Scientist: The target is a two-component response regulator from Hyphomicrobiales.

Target sequence: MIVIVDNRELVTDGYQSLFAREGVSAAGFSAEEFQDWISTAPEADLSAVEGFLLGDFDERASSTRTIRSRSKAPMIALSESRNLDNTLDLFAAGIDDVVAKPVHVKEILARVGAIRRRESSEAAKTVTGEIAIYQDGRDAEVAGKPLALPRRERRILEYLVANKGRRVSKQQLFSAIYGIFDENVEENVIESHISKLRKKLKMRLGYDPVSSKRYLGYGIGVE

Starting minibinder sequence: MSPLERQFYDSLAEFRRAARDPGADPRETLRIFRRTFALFERLLSDDLIDMDEGDSMLLEVIHA

Predicted starting complex, target first:
Amino acid sequence: MIVIVDNRELVTDGYQSLFAREGVSAAGFSAEEFQDWISTAPEADLSAVEGFLLGDFDERASSTRTIRSRSKAPMIALSESRNLDNTLDLFAAGIDDVVAKPVHVKEILARVGAIRRRESSEAAKTVTGEIAIYQDGRDAEVAGKPLALPRRERRILEYLVANKGRRVSKQQLFSAIYGIFDENVEENVIESHISKLRKKLKMRLGYDPVSSKRYLGYGIGVE
Amino acid sequence: MSPLERQFYDSLAEFRRAARDPGADPRETLRIFRRTFALFERLLSDDLIDMDEGDSMLLEVIHA
């Protein structure tokens, strides 16, 4: 969810409508509504906020400090002014970015995503051996370097690492990656993706980290 | 230009005038925006407008 703060209902309603086109829910607040909400909002509601968009209202630097005391979500300020002092005050208060109006909702989402990726680089990863999986959608790191993978191979690697120390069957992998309502895809297609993944991992690591046993399935970090 | 396209651009022009008028009723301006957005949705459904271009035109007026 994106939280939008602007004293003009046209701005908050307008951005809500445009974000909805992108499949993103948004909540609009006037400055007064926002002050009341941010001071009393349950932690569960704050954790659902993916970003704050600060539009036109007084004391944005104060609001920025208040938000930062309760949330780690990205904060982007919209600027109509070329006033350097106001921009510096916002950065000093902890704003993540200041963007000139008008700004497309796709650009806002891209900036929010980029900030979130930077902030979670060290905090939200699962590691097994020399393989690190990140929760923010970043490429897996193998032997300390990013390894770009096709979507199906990446999902297989993520699933095996999430189940580290256990074997998973070909059927479990297929159900997790394709689901029961996906195309008429045969289970044997998963074997082709696994084979390609194992080859790329072996090239990077010098050994094949994926163990397979007939009738028992596949695993990482298993005997 | 199709009748739907003309309806949209006429509504967009009305929206632009209302948004730039300091004396305009904010509720009326919002109503005109919602009508203009509904016409935009119909143009998108018929592939008569680019989504990113239409979003940009509306955002320009929203921030006016």
């Amino acid at each position: 969810m994106i939280v939008i703060v602007d004293n003009r209902e046209l701005v908050t309603d307008g951005y809500q409508s445009l974000f909805a086109r992108e499949g993103v829910s948004a909540a609009g607040f006037s400055a007064e509504e926002f002050q009341d909400w941010i001071s009393t909002a349950p932690e569960a509601d704050l954790s659902a906020v993916e970003g704050f968009l600060l539009g036109d209202f007084d004391e944005r630097a104060s609001s920025t400090r208040t938000i930062r005391s309760r949330s780690k979500a990205p904060m982007i300020a919209l600027s109509e002014s070329r006033n350097l002092d106001n921009t510096l005050d916002l950065f000093a208060a902890g704003i993540d970015d200041v963007v000139a109006k008008p700004v497309h909702v796709k650009e806002i989402l891209a900036r929010v995503g980029a900030i979130r990726r930077r902030e979670s680089s060290e905090a939200a990863k699962t590691v097994t051996g020399e393989i690190a999986i990140y929760q923010d959608g970043r490429d897996a790191e193998v032997a300390g370097k990013p390894l770009a993978l096709p979507r199906r191979e990446r999902r297989i690697l993520e699933y095996l690492v999430a189940n580290k120390g256990r074997r998973v069957s070909k059927q479990q992998l297929f159900s997790a990656i394709y689901g029961i309502f996906d195309e008429n895809v045969e289970e044997n297609v998963i074997e082709s993706h696994i084979s390609k993944l194992r080859k790329k991992l072996k090239m990077r690591l010098g050994y094949d980290p994926v163990s397979s046993k007939r009738y028992l399935g596949y695993g990482i970090g298993v005997e | 230009m199709s009748p739907l396209e003309r309806q949209f651009y006429d509504s967009l022009a009305e929206f632009r005038r209302a948004a730039r008028d300091p004396g305009a009723d904010p509720r009326e301006t919002l109503r005109i925006f919602r009508r203009t957005f509904a016409l935009f949705e119909r143009l998108l459904s018929d592939d008569l407008i680019d989504m990113d271009e239409g979003d940009s035109m509306l955002l320009e007026v929203i921030h006016a």

All structures and binding outcomes here are computational predictions, with no measurement behind them.

What does the binder mutation D55Q do?

Colleague: It is predicted to stabilize the complex greatly. Asp55, on the binder's third helix, rests against the target's Leu18 and His104, with its negative charge near the target's Glu22. Glutamine keeps the packing, drops the charge and hydrogen-bonds to the target's Val105 backbone. Nearby, binder Ser56 gains a hydrogen bond to His104 as binder Asp52 loses one. Relief of repulsion is a plausible cause of the gain. This variant becomes the parent, the design that further mutations build on.

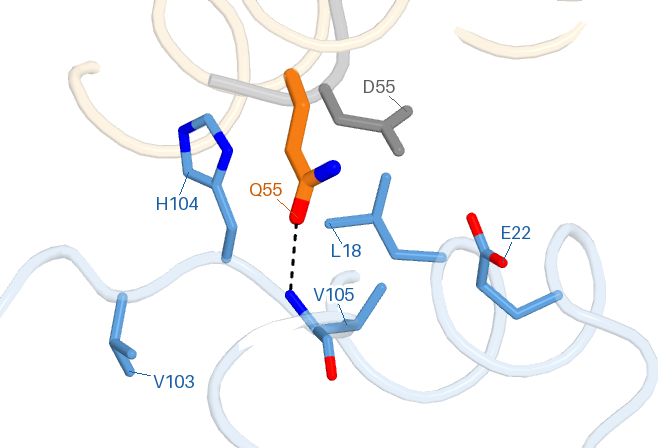
D55Q beside target Leu18, Glu22, His104 and Val105, with the old side chain gray, the new one orange and target residues blue. Here and below, any dashes link polar atoms that lie close in one sampled model; the description keeps to bonds found in a majority of the models.

Scientist: What about F15L/L30M, on the first and second helices?

Colleague: Computed binding is about level, so the parent stays. Met30 lies against the target's Glu9, Leu10 and Asp13, as leucine does. Leu15 only grazes Leu10, where phenylalanine packs against it. This patch seems to tolerate some exchange of hydrophobic side chains.

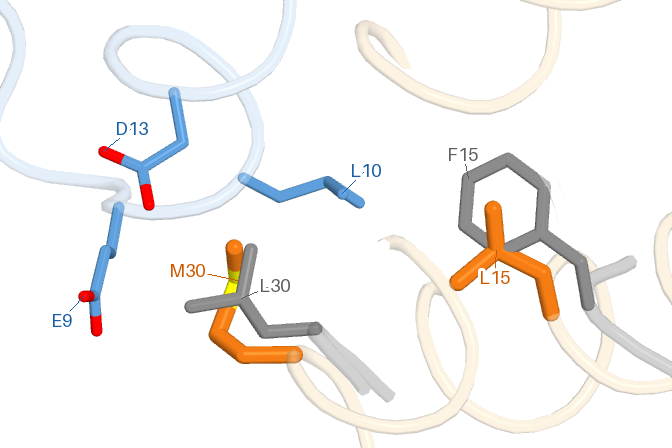
F15L/L30M with target Glu9, Leu10 and Asp13.

Scientist: And E41Q, on the second helix?

Colleague: That variant is predicted to bind much more weakly, and is dropped. Both Glu41 and Gln41 only brush the target's Arg21 here, so the contacts don't explain the loss. Glu41 does form a salt bridge with Arg21 in the starting design, which suggests that its charge matters.

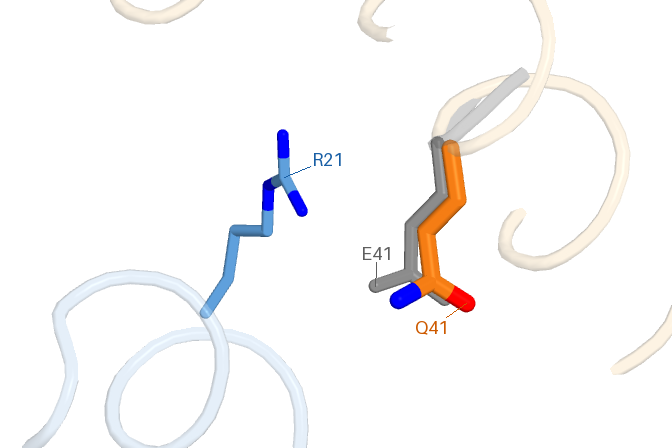
E41Q with target Arg21.

Scientist: How does E41D/L44Q fare?

Colleague: Computed binding goes down, and neither mutation is kept. Asp41 forms a salt bridge with the target's Arg21, while Gln44 replaces leucine's packing against that arginine with a hydrogen bond. Contacts shift elsewhere too, bringing binder Asp52 near the like-charged target Glu22. Lost packing or added repulsion may outweigh the new polar contacts, but the two mutations' effects can't be separated.

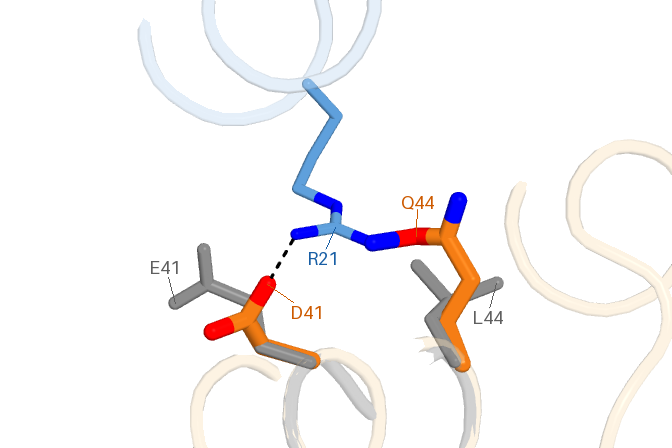
E41D/L44Q near target Arg21, with the old binder overlaid on the new pose.

Scientist: What happens with I62M, near the end of the third helix?

Colleague: It is expected to hurt, so isoleucine stays. Ile62 sits against the target's Leu10, Val11 and Gly14 and makes a backbone hydrogen bond to its Arg8. Methionine reaches the target's Tyr15 and Leu18 but gives up Val11 and that bond. The shorter, branched side chain probably fits this spot better.

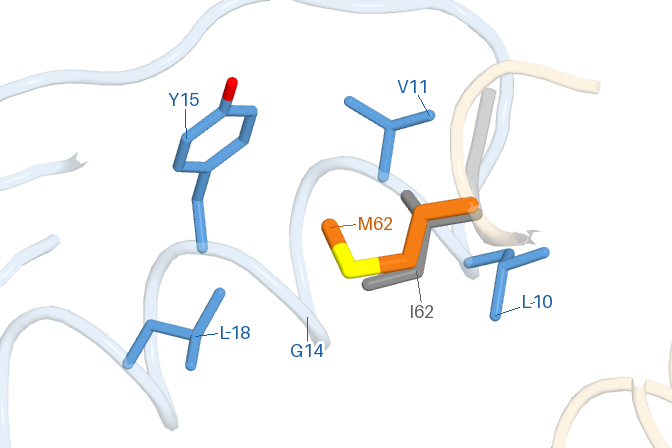
I62M among target Leu10, Val11, Gly14, Tyr15 and Leu18.

Scientist: And H63F/A64I, at the binder's C terminus?

Colleague: This variant is predicted to bind more tightly. His63 hydrogen-bonds to the target's Tyr15 and packs against Tyr15, Lys101 and Pro102. Phenylalanine loses the bond but keeps the packing and extends it to the target's Val11 and Leu78, nonpolar partners that suit its ring. Ile64 makes no lasting contact, whereas Ala64 has a backbone hydrogen bond to target Arg8. The contacts point toward Phe63, though neither mutation is tested alone. Both join D55Q in the new parent.

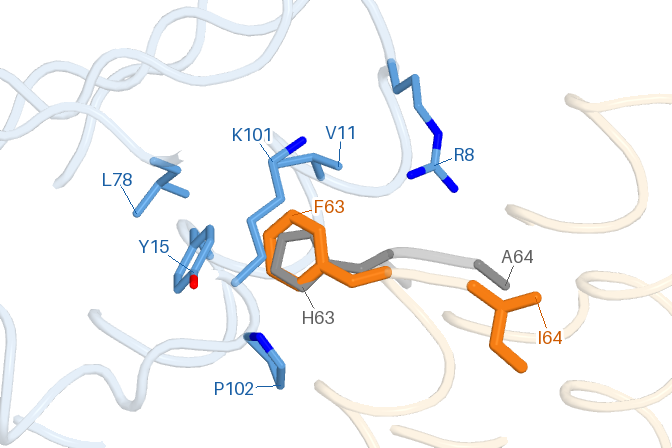
H63F/A64I with target Arg8, Val11, Tyr15, Leu78, Lys101 and Pro102.

Scientist: What does Q7R/Q55D do?

Colleague: It is predicted to destabilize the complex greatly, and the parent stands. Position 7, on the binder's first helix, has no stable target contact with either side chain. Asp55 loses the bond to the target's Val105 backbone and puts a negative charge back beside its Glu22. That reversal of D55Q is the likely cause.

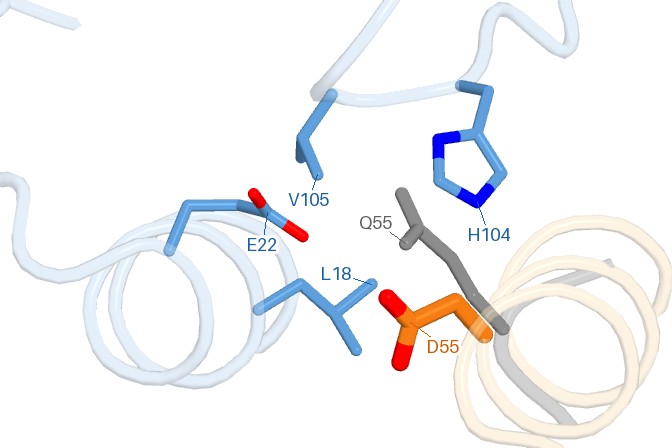
Q55D with target Leu18, Glu22, His104 and Val105.

Scientist: What about F37D, on the second helix?

Colleague: Computed binding hardly moves, so Phe37 is retained. Its ring lies across the target's Ser17, Leu18 and Arg21. Aspartate instead hydrogen-bonds to Ser17 and engages Arg21 through a salt bridge and a backbone hydrogen bond. Binder Phe40 also takes up packing against Arg21 as binder Glu41 loses it. The new contacts appear to compensate for the missing ring.

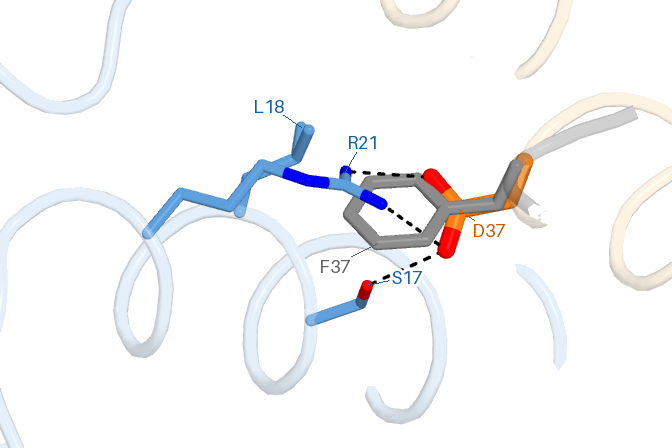
F37D with target Ser17, Leu18 and Arg21.

Scientist: And F33Y, one helical turn earlier?

Colleague: It is predicted to bind about as tightly as the parent, and isn't adopted. Tyrosine preserves the ring's contacts with the target's Leu10 and Gly14, adding hydrogen bonds to the Gly14 backbone and to target Ser17. Those bonds may only repay the cost of taking a hydroxyl out of water.

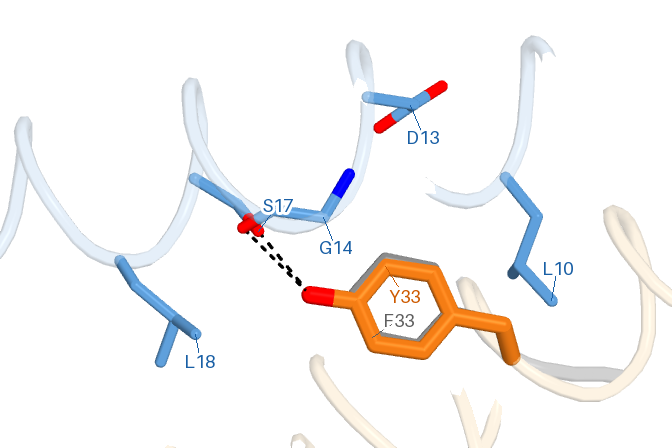
F33Y with target Leu10, Asp13, Gly14, Ser17 and Leu18.

Scientist: How does F37Q/D52Y come out?

Colleague: Computed binding drops steeply, and the variant is discarded. In the parent, Phe37 covers the target's Ser17, Leu18 and Arg21, and Asp52, on the third helix, forms a salt bridge with the target's Lys106. The variant removes both the ring and the charge. It can't be placed reliably on the target, so its contacts are unknown, and either mutation or both could be responsible.

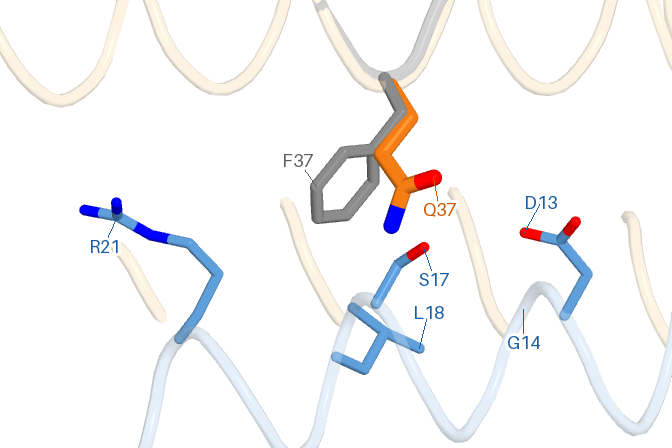
F37Q overlaid on the parent's pose, near target Ser17, Leu18 and Arg21.

Scientist: What about Q55L?

Colleague: It is expected to hurt a great deal, so Gln55 stays. Again the binding pose is too uncertain to read contacts from. Leucine's side chain cannot make glutamine's hydrogen bond to the target's Val105 backbone, and a branched, nonpolar group may sit poorly beside that backbone and the target's Glu22.

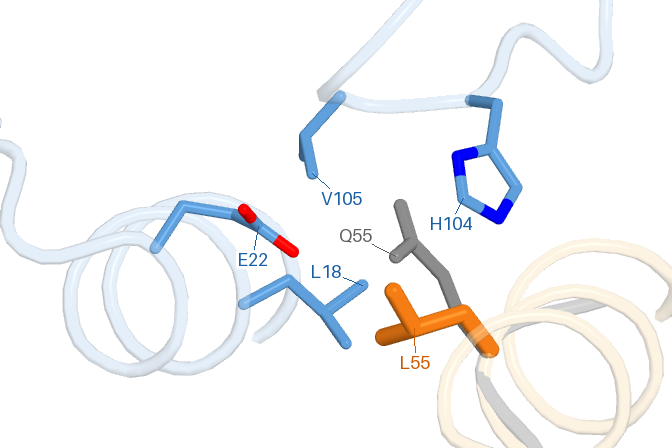
Q55L overlaid on the parent's pose, near target Leu18, Glu22, His104 and Val105.

Scientist: And F37H?

Colleague: That variant is predicted to bind more weakly and is set aside. Histidine keeps contact with the target's Ser17 but loses Leu18 and Arg21. Binder Phe33 gains contact with Ser17, and binder Asp52 bonds to target His104, apparently without making up the difference. Histidine seems to supply neither phenylalanine's broad packing nor aspartate's charge pairing.

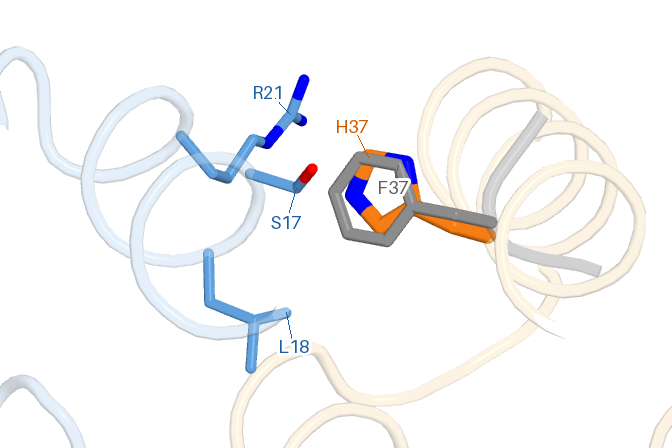
F37H with target Ser17, Leu18 and Arg21.

Scientist: What does F63W do?

Colleague: The predicted stability of the complex is essentially unchanged, and Phe63 remains. Tryptophan keeps the contacts with the target's Val11, Tyr15, Leu78, Lys101 and Pro102, reaches its Arg8 and hydrogen-bonds to Tyr15. The site appears to have room for a larger ring without rewarding it.

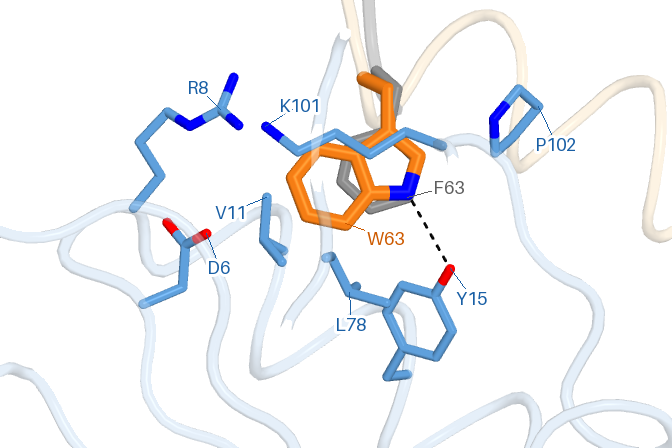
F63W with target Arg8, Val11, Tyr15, Leu78, Lys101 and Pro102.

Scientist: How about Q55S?

Colleague: Computed binding holds roughly steady, and the parent is kept. Serine touches the target's His104 but loses the packing against Leu18 and the bond to Val105, so those contacts look dispensable. With glutamine and serine tolerated, and aspartate and leucine strongly disfavored, the better inference is that this position needs a polar, uncharged side chain.

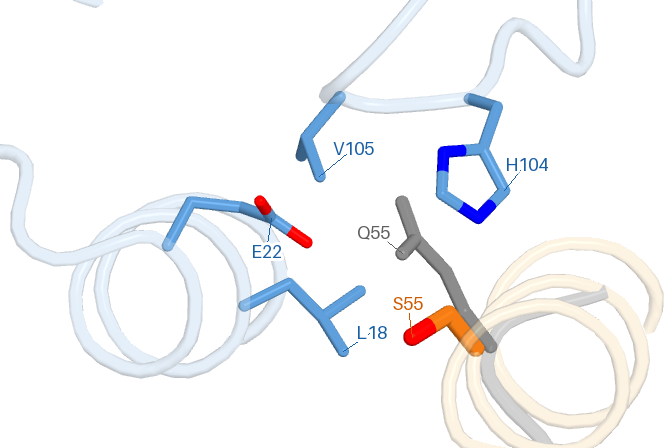
Q55S with target Leu18, Glu22, His104 and Val105.

Scientist: And Q7R on its own?

Colleague: It is expected to make little difference and isn't carried forward. Neither side chain settles against the target, although binder Phe63 loses its contact with target Leu78 in this variant. The result supports Q55D as the source of the large predicted loss in Q7R/Q55D.

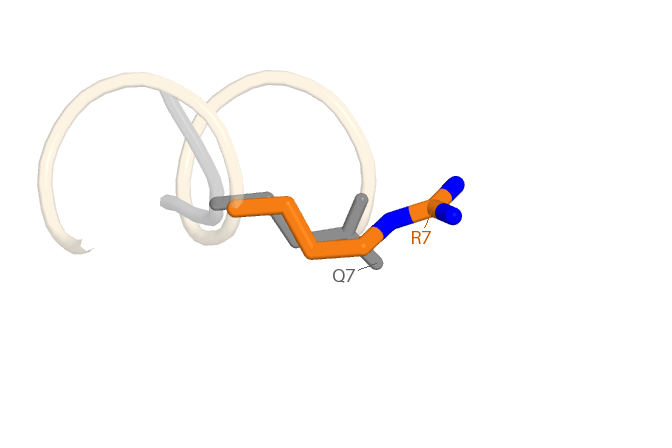
Q7R, with no target residue near enough to be drawn.

Scientist: Which design is best overall?

Colleague: The one carrying D55Q/H63F/A64I. It is predicted to bind far more tightly than the starting design, with a confidently modelled interface.

Final sequence: MSPLERQFYDSLAEFRRAARDPGADPRETLRIFRRTFALFERLLSDDLIDMDEGQSMLLEVIFI

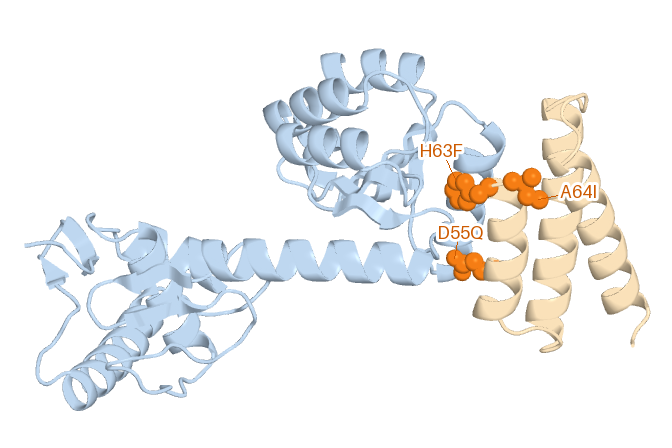
The whole final complex, with the target pale blue, the binder pale orange and the D55Q/H63F/A64I side chains as orange spheres.

Scientist: So what does this target want from a binder?

Colleague: The predictions favor hydrophobic packing from the binder's second and third helices, bordered by complementary charges. On the third helix, that means Leu59 against the target's Tyr15, Leu18 and His104, and Ile62 against its Leu10 and Val11. Position 63 suits phenylalanine or tryptophan, both modelled alongside Ile64, reaching the target's Val11 and Leu78. Position 55, near target Glu22, favors glutamine or serine.

On the second helix, Leu30 and Phe33 cover the target's Leu10, with support from Phe15 on the first, and these tolerate the conservative mutations tried. Position 37 favors a side chain that engages target Arg21, by packing as phenylalanine or by charge as aspartate. Binder Arg34, Glu41 and Asp52 pair with target Asp13, Arg21 and Lys106, respectively, though of these only Glu41 is tested by a single mutation.

The predictions argue against aspartate or leucine at binder position 55, glutamine at 41, histidine at 37 and methionine at 62, and against the pairs E41D/L44Q and F37Q/D52Y. They also give little reason to chase extra hydrogen bonds, since those added at positions 33 and 63 leave computed binding about where it is.